# Fitting a minibinder to a Kwoniella YCII-related protein

How can a small protein cover a surface that mixes oily and aromatic side chains with charges and exposed backbone? Nonpolar groups need closely fitting partners, while polar groups need replacements for the water they lose. This is the problem posed by our target, a YCII-related domain-containing protein from Kwoniella.

Target sequence: MIPTLSRLKLATRAMTMTNKKQLPLFYAICPDYDTNPSETLQRRLKVRPEHWRRAEEDKKEGVLEFGRGTVPPPSHPLHSDPNLPSNLQAMNGSIMFFRFKSTSEVWNRLKEDVYYTGDVWDKDKIQVGEFIKLPGEGEEA

Starting 65-residue minibinder: GDTWPEQIVKRILYILKKSPSWRLQARATAARLRATGSHALADTMEEMLDTGIADEDFDLDESDF

Backbone model:
Amino acid sequence: MIPTLSRLKLATRAMTMTNKKQLPLFYAICPDYDTNPSETLQRRLKVRPEHWRRAEEDKKEGVLEFGRGTVPPPSHPLHSDPNLPSNLQAMNGSIMFFRFKSTSEVWNRLKEDVYYTGDVWDKDKIQVGEFIKLPGEGEEA
Amino acid sequence: GDTWPEQIVKRILYILKKSPSWRLQARATAARLRATGSHALADTMEEMLDTGIADEDFDLDESDF
């Protein structure tokens, strides 16, 4: 029996996502510059639409598992910063999880990010680490 | 609200919980974080594991980025 075209498309997409899940998983912890937090927040907010667009693209490709901004402590002046829109949470960093073949590929991706090129993230504080794979974990196809 | 280390650790735990061996992976990840100088993150992860807070479901909003 020959599969329908729709069944072939679904099987192909599932295999692609499964192949990405075989790749190593990395965390990327990216604090924002903290010397001039208000100016850094303004730079972050200015480029955030493009950051978010690229993140959504990476999620669709199975490269980005997920990510989130980090929130400053409740007493931090950023929460009352006049440049912060009333409908947005103050943010002072990013945490992201990537599927790549190597740490170098994670760094290549981070260096392309508008938060990197736009001086939102403190490049000297970025931490990248590979999650430990236990026997039998992530071997399924 | 969550402190900065709690925010990071909860996201790491969310990822690890996709595997049934997540508690062992979390202990190993804490050891790696400590070995690379991230002592606050390592302490926070181990405390959540020791106290059982790590077993809770976290409501993590993926839209803030």

All structures and binding effects here are computed, not measured. Each candidate carries one substitution in the binder and is compared with the template, the best design so far.

## S to H at position 38

Problem: Is the histidine candidate predicted to bind more strongly than the template, or more weakly?

Solution: Far more weakly. In a binder loop, S38 hydrogen-bonds to target Q127. The candidate has no reliable bound model, but a bulky ring may be unable to stand in for the small hydroxyl.

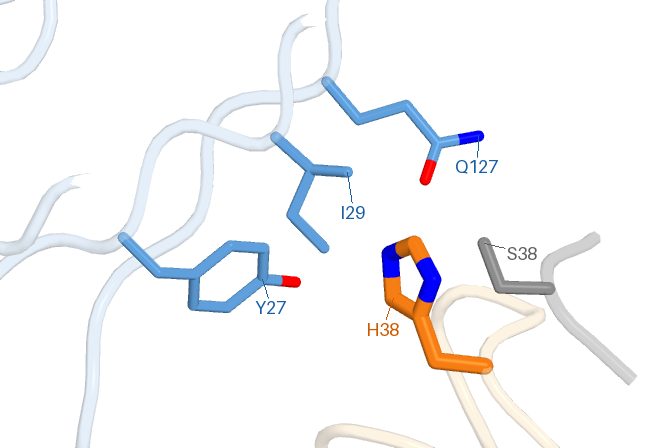
S to H at position 38, with the old side chain gray, the new one orange and target Y27, I29 and Q127 blue. Throughout, dashed lines are the polar contacts of just the one model drawn; some don't hold up in repeat predictions, and the text doesn't count them.

## Y to K at position 14

Problem: Quick check on lysine here: gain, loss, or wash?

Solution: A large predicted loss. Y14, in the binder's first helix, rests against target F66. Lysine leaves the docking uncertain, plausibly because a flexible, charged chain covers that ring poorly.

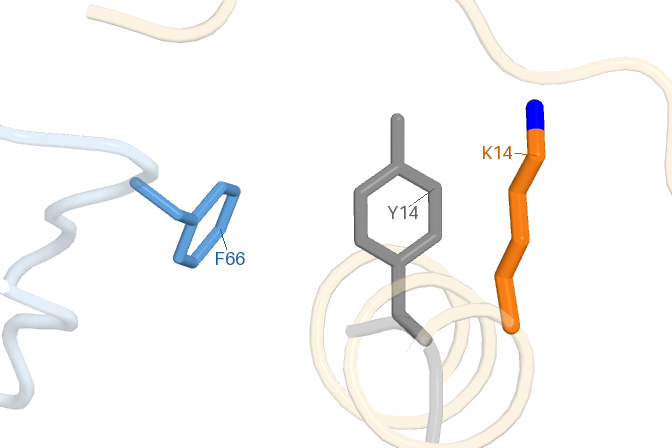
Y to K at position 14, beside target F66.

## F to K at position 65

Problem: How does a terminal lysine change predicted affinity?

Solution: It probably lowers it sharply. The binder's F65 nestles among target H51, W52, A55, L64, G67, R68 and M96. No dependable complex emerges with lysine, suggesting that the ring anchors the tail.

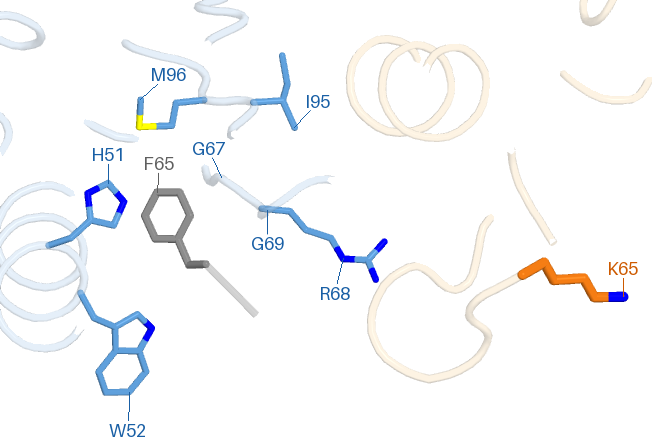
F to K at position 65, overlaid on the template's pose near target H51, W52, R68 and M96.

## S to Q at position 21

Problem: Does glutamine here weaken or strengthen modelled binding?

Solution: It weakens it greatly. The binder's loop residue S21 hydrogen-bonds to target E137. Glutamine can also donate hydrogen bonds, but may be too long; the model is too uncertain to tell.

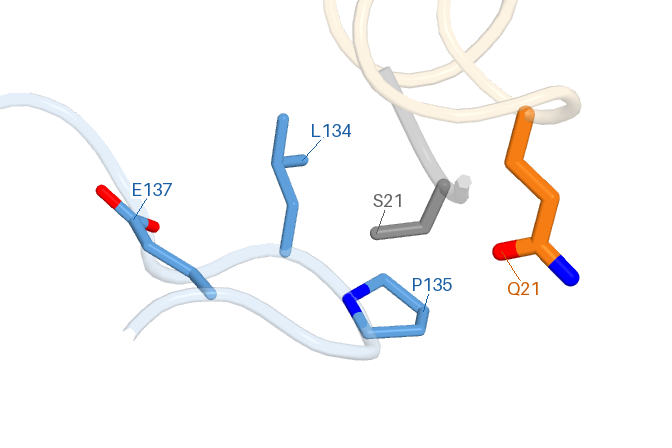
S to Q at position 21, with target L134, P135 and E137.

## Q to S at position 25

Problem: Which better describes the serine candidate: a stronger binder or a weaker one?

Solution: A much weaker one, by prediction. Q25, in the binder's second helix, touches target L134. Serine trades that contact for a hydrogen bond to target E137, while binder E62 loses contact with target F66. The new bond apparently cannot repay the lost packing.

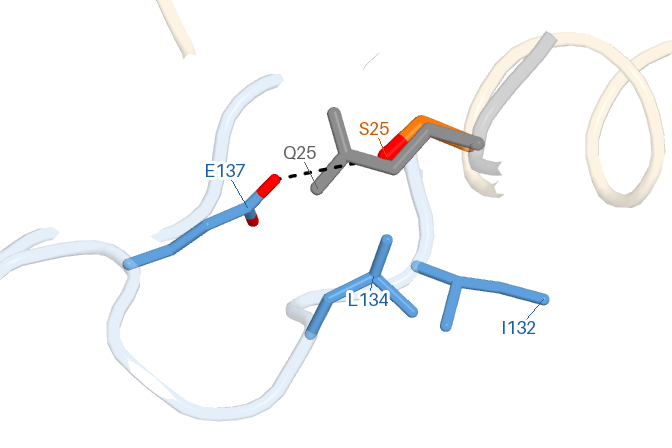
Q to S at position 25, with target I132, L134 and E137.

## W to M at position 4

Problem: Methionine at this position: gain, loss, or wash?

Solution: A heavy computed loss. W4, in the binder's first helix, lies against target I29 and T70. The candidate cannot be placed reliably, perhaps because it lacks the broad, rigid ring.

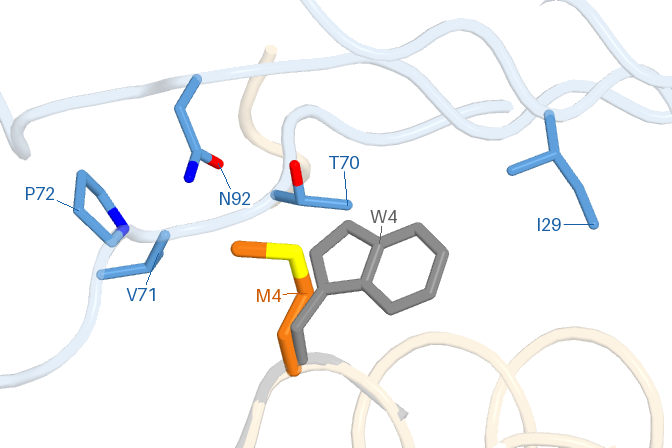
W to M at position 4, overlaid on the template's pose near target I29 and T70.

## L to I at position 16

Problem: How does isoleucine change expected affinity?

Solution: It probably lowers it a great deal. L16, in the binder's first helix, meets target F131. Isoleucine is the same size, yet gives no trustworthy arrangement. Branching nearer the backbone may spoil the fit.

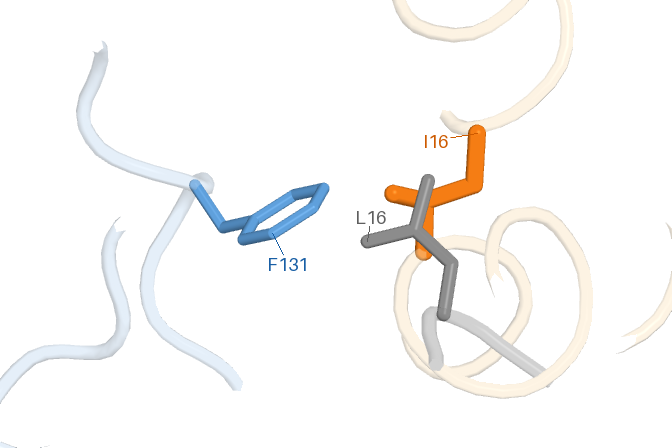
L to I at position 16, beside target F131.

## L to H at position 33

Problem: Does histidine here weaken or strengthen predicted binding?

Solution: It weakens it severely. L33, in the binder's second helix, leans on target Y27. With histidine the binding mode is unresolved; a polar ring may be ill suited to this largely nonpolar patch.

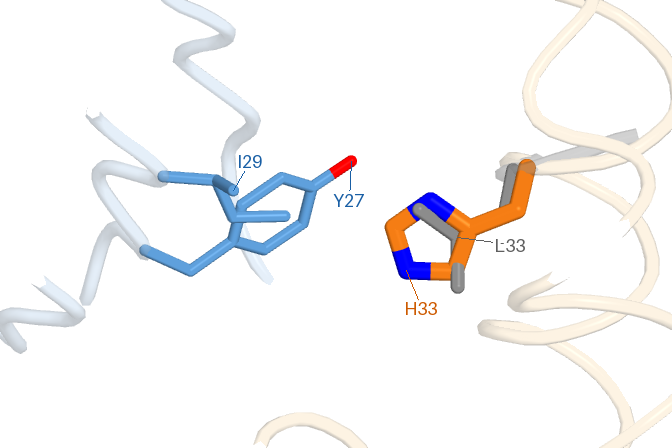
L to H at position 33, overlaid on the template's pose near target Y27 and I29.

## F to E at position 65

Problem: Is the glutamate candidate a stronger or weaker predicted binder than the template?

Solution: A far weaker one. The binder gives up the ring that fills the pocket by target W52 and M96, and no convincing complex results. Both charges fare badly here, which points to a need for nonpolar bulk.

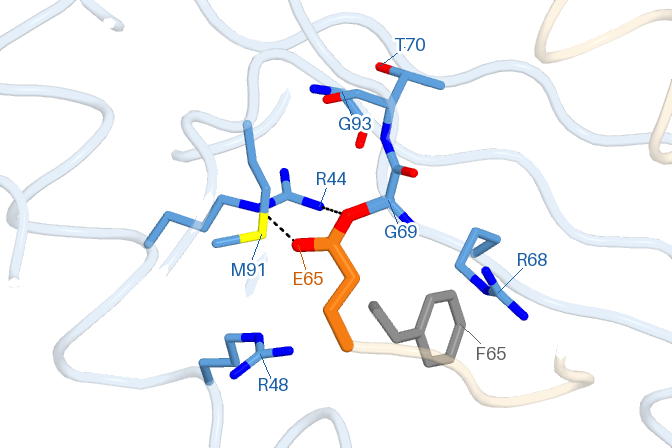
F to E at position 65, with target R44, R48, R68 and M91.

## Q to L at position 7

Problem: Quick check on leucine: gain, loss, or wash?

Solution: A large modelled loss. Q7, in the binder's first helix, touches target T70 and V71 and hydrogen-bonds to the latter's backbone. Leucine's side chain cannot make that bond, which may explain the candidate's uncertain placement.

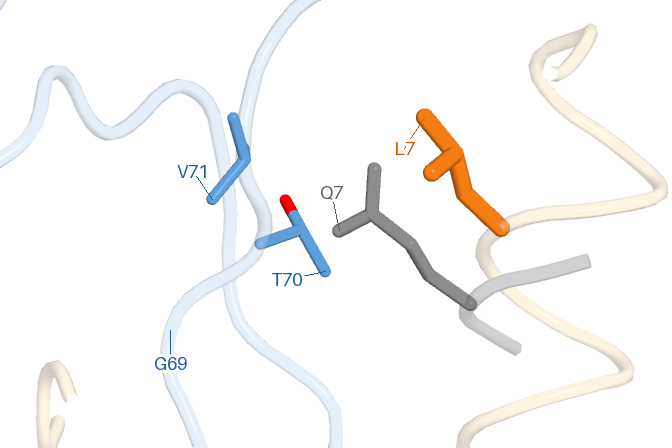
Q to L at position 7, with target G69, T70 and V71.

## I to V at position 15

Problem: How does valine change computed affinity?

Solution: It probably raises it, and this candidate becomes the template. I15, in the binder's first helix, contacts target L25, E65, F66, F97 and F131; valine keeps only F66 and F97. Binder E62 leaves target F66, and binder R11's positive charge no longer sits close to that of target R68. Fewer contacts do not explain a gain, though a smaller side chain might let the helix seat more comfortably.

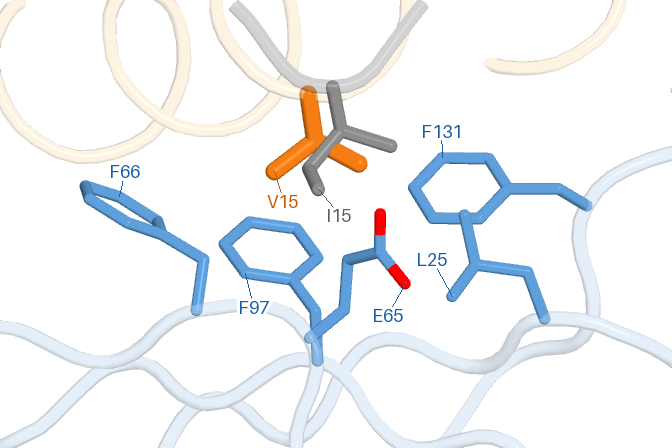
I to V at position 15, with target L25, E65, F66, F97 and F131.

## W to Q at position 4

Problem: Does glutamine here weaken or strengthen expected binding?

Solution: It weakens it greatly. Glutamine still touches target T70 and adds hydrogen bonds to target T70 and N92, but lacks tryptophan's contact with target I29. Elsewhere, binder Q25 and A28 lose interactions with target I132, binder S38 loses its bond to target Q127, and the arginine charges approach again. Polar bonds seem a poor exchange for the ring.

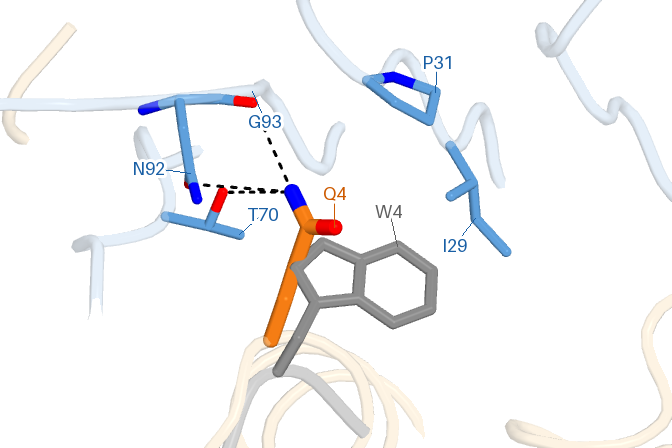
W to Q at position 4, with target I29, T70 and N92.

## Q to W at position 25

Problem: Which better describes the tryptophan candidate: stronger than the template, or weaker?

Solution: Far weaker, as modelled. In this template, binder Q25 touches target L134 and hydrogen-bonds to the backbone of target I132. Tryptophan yields no credible docking and may simply be too large.

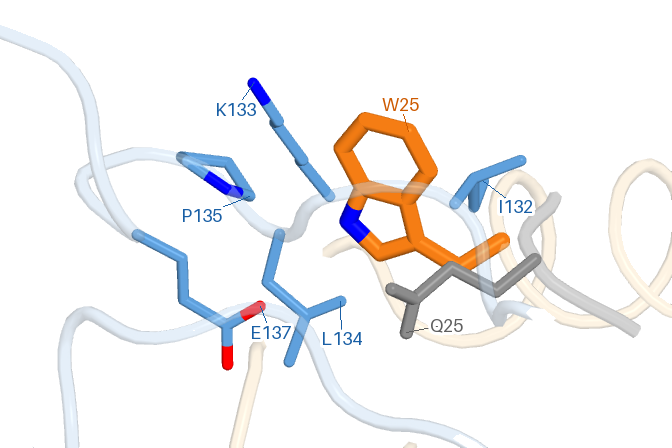
Q to W at position 25, with target I132, K133 and L134.

## Q to H at position 25

Problem: Histidine at the same position: gain, loss, or wash?

Solution: A predicted loss. Histidine preserves glutamine's interactions with target I132 and L134 and also reaches target K133. However, binder V15 loses target F66, and binder R11's charge nears target R68. The cost may lie in these shifts, since the local contacts do not account for it.

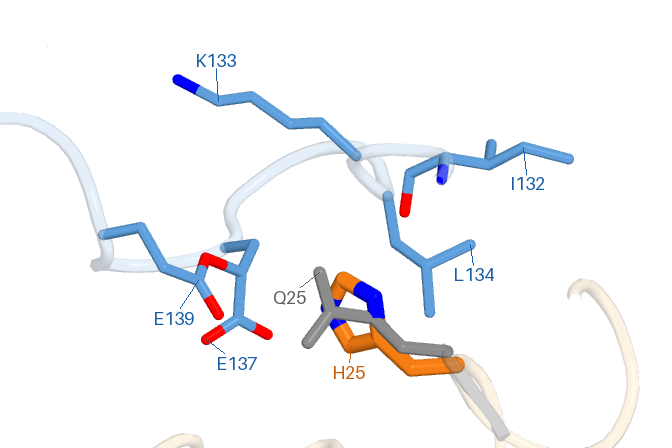
Q to H at position 25, with target I132, K133 and L134.

## D to E at position 61

Problem: How does the longer acid change predicted affinity?

Solution: It probably leaves it about the same, so the template stays. D61, in the binder's tail, only grazes target R68. Glutamate hydrogen-bonds to that arginine through its backbone, so the extra side-chain length seems to contribute little.

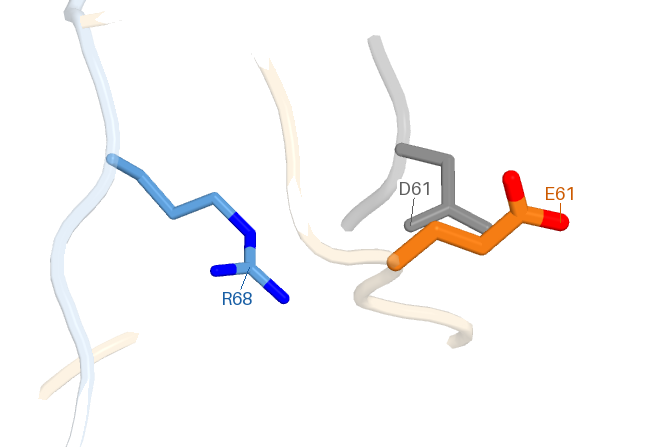
D to E at position 61, beside target R68.

## R to V at position 32

Problem: Does valine here weaken or strengthen computed binding?

Solution: It weakens it sharply. R32, in the binder's second helix, hydrogen-bonds to the backbone of target E130. Valine has neither the reach nor the side-chain donors, a possible reason why no reliable complex is found.

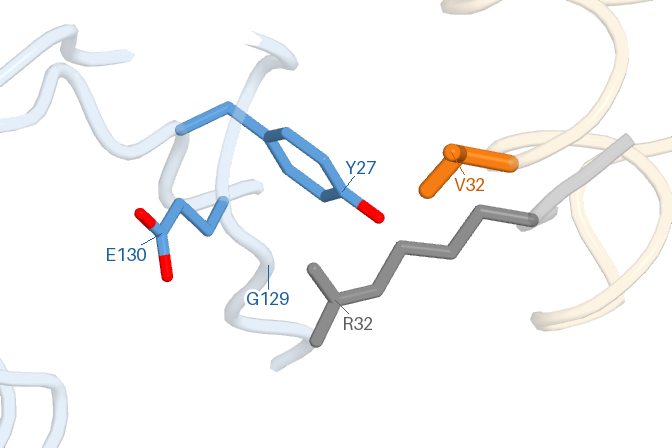
R to V at position 32, with target Y27, G129 and E130.

## L to F at position 33

Problem: Is the phenylalanine candidate expected to be a stronger binder or a weaker one?

Solution: A stronger one, and it becomes the template. Leucine touches target Y27, whereas phenylalanine spans target Y27 and I29. Binder S21 also gains a backbone hydrogen bond to target E137. A larger, nonpolar ring plausibly covers this patch in a way histidine cannot. The gain comes even though the charges of binder R11 and target R68 are close again.

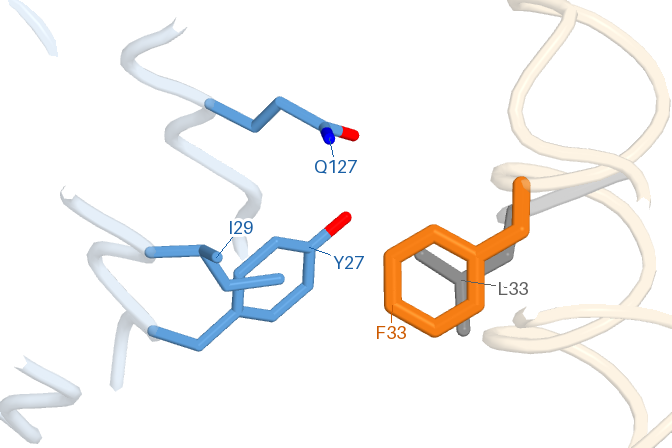
L to F at position 33, with target Y27, I29 and Q127.

## L to F at position 16

Problem: Quick check on phenylalanine here: gain, loss, or wash?

Solution: A large predicted loss. Like leucine, it meets target F131, but binder Y14 and V15 lose target F66, and binder R11 loses target I95. Meanwhile binder Q25 and R32 gain contacts with target L134 and I132, respectively. The ring may lever the first helix out of place.

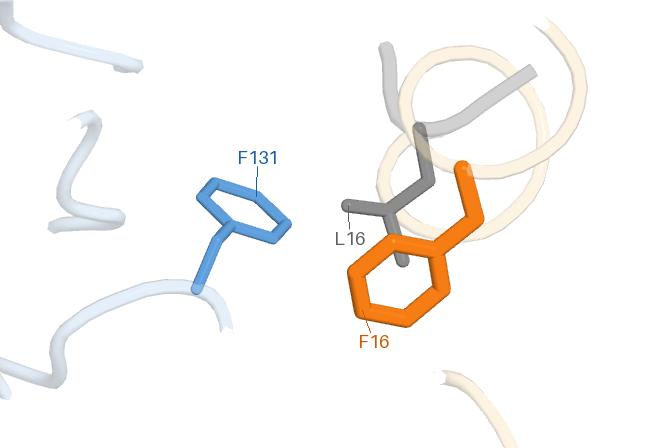
L to F at position 16, beside target F131.

## L to W at position 60

Problem: Does tryptophan here weaken or strengthen modelled binding?

Solution: Neither; it is roughly steady, and the template stays. L60, in the binder's tail, only brushes target F66 and R68. Tryptophan settles against that F66, but binder S21 loses its backbone bond to target E137, so the effects may cancel.

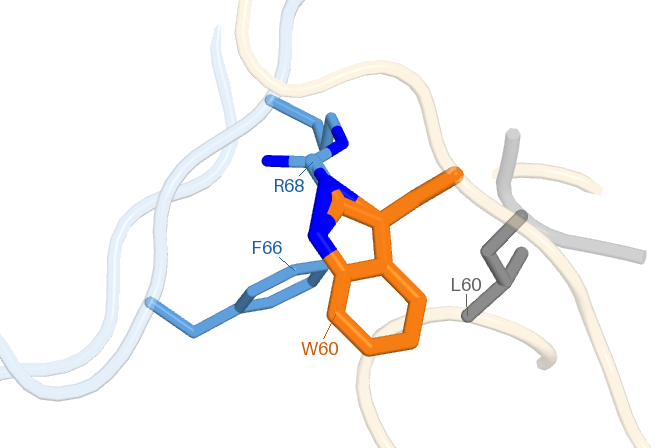
L to W at position 60, with target F66 and R68.

## The design with I to V at position 15 and L to F at position 33

The best design carries these two substitutions and is predicted to bind far better than the start.

Final sequence: GDTWPEQIVKRILYVLKKSPSWRLQARATAARFRATGSHALADTMEEMLDTGIADEDFDLDESDF

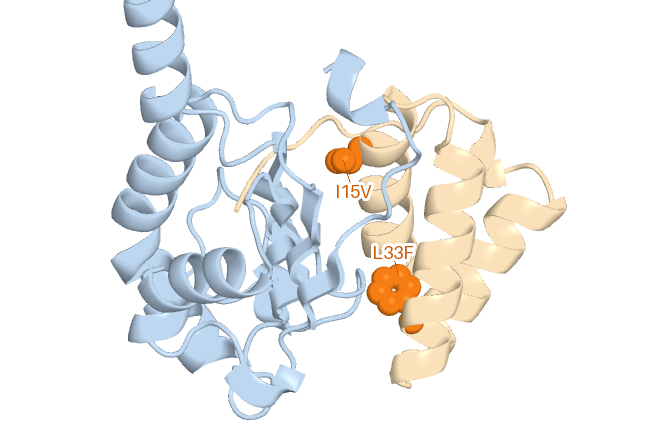
The final complex, with the target pale blue, the binder pale orange and the substituted V15 and F33 side chains as orange spheres.

## What this target wants from a binder

The predictions favor a closely fitted nonpolar face against the target's strands. On the binder, that means tryptophan at position 4, compact valine at 15, leucine at 16 and aromatic rings at 14 and 33, with F65 anchoring the tail beside target H51 and W52. Binder I8 and I12 also belong to this face, though neither is varied here.

Around that core, the models favor polar side chains of suitable reach. Binder Q7, Q25 and R32 bond to the target's backbone, while the small binder residues S21 and S38 bond to target E137 and Q127.

The predictions argue against charges in place of the binder's rings at 14 and 65, polar replacements at 4 and 33, and extra bulk at 16, 21, 25 and 38. Tail positions 60 and 61 tolerate the substitutions tried without benefiting. Above all, they favor side chains that fit locally while keeping the rest of the interface seated.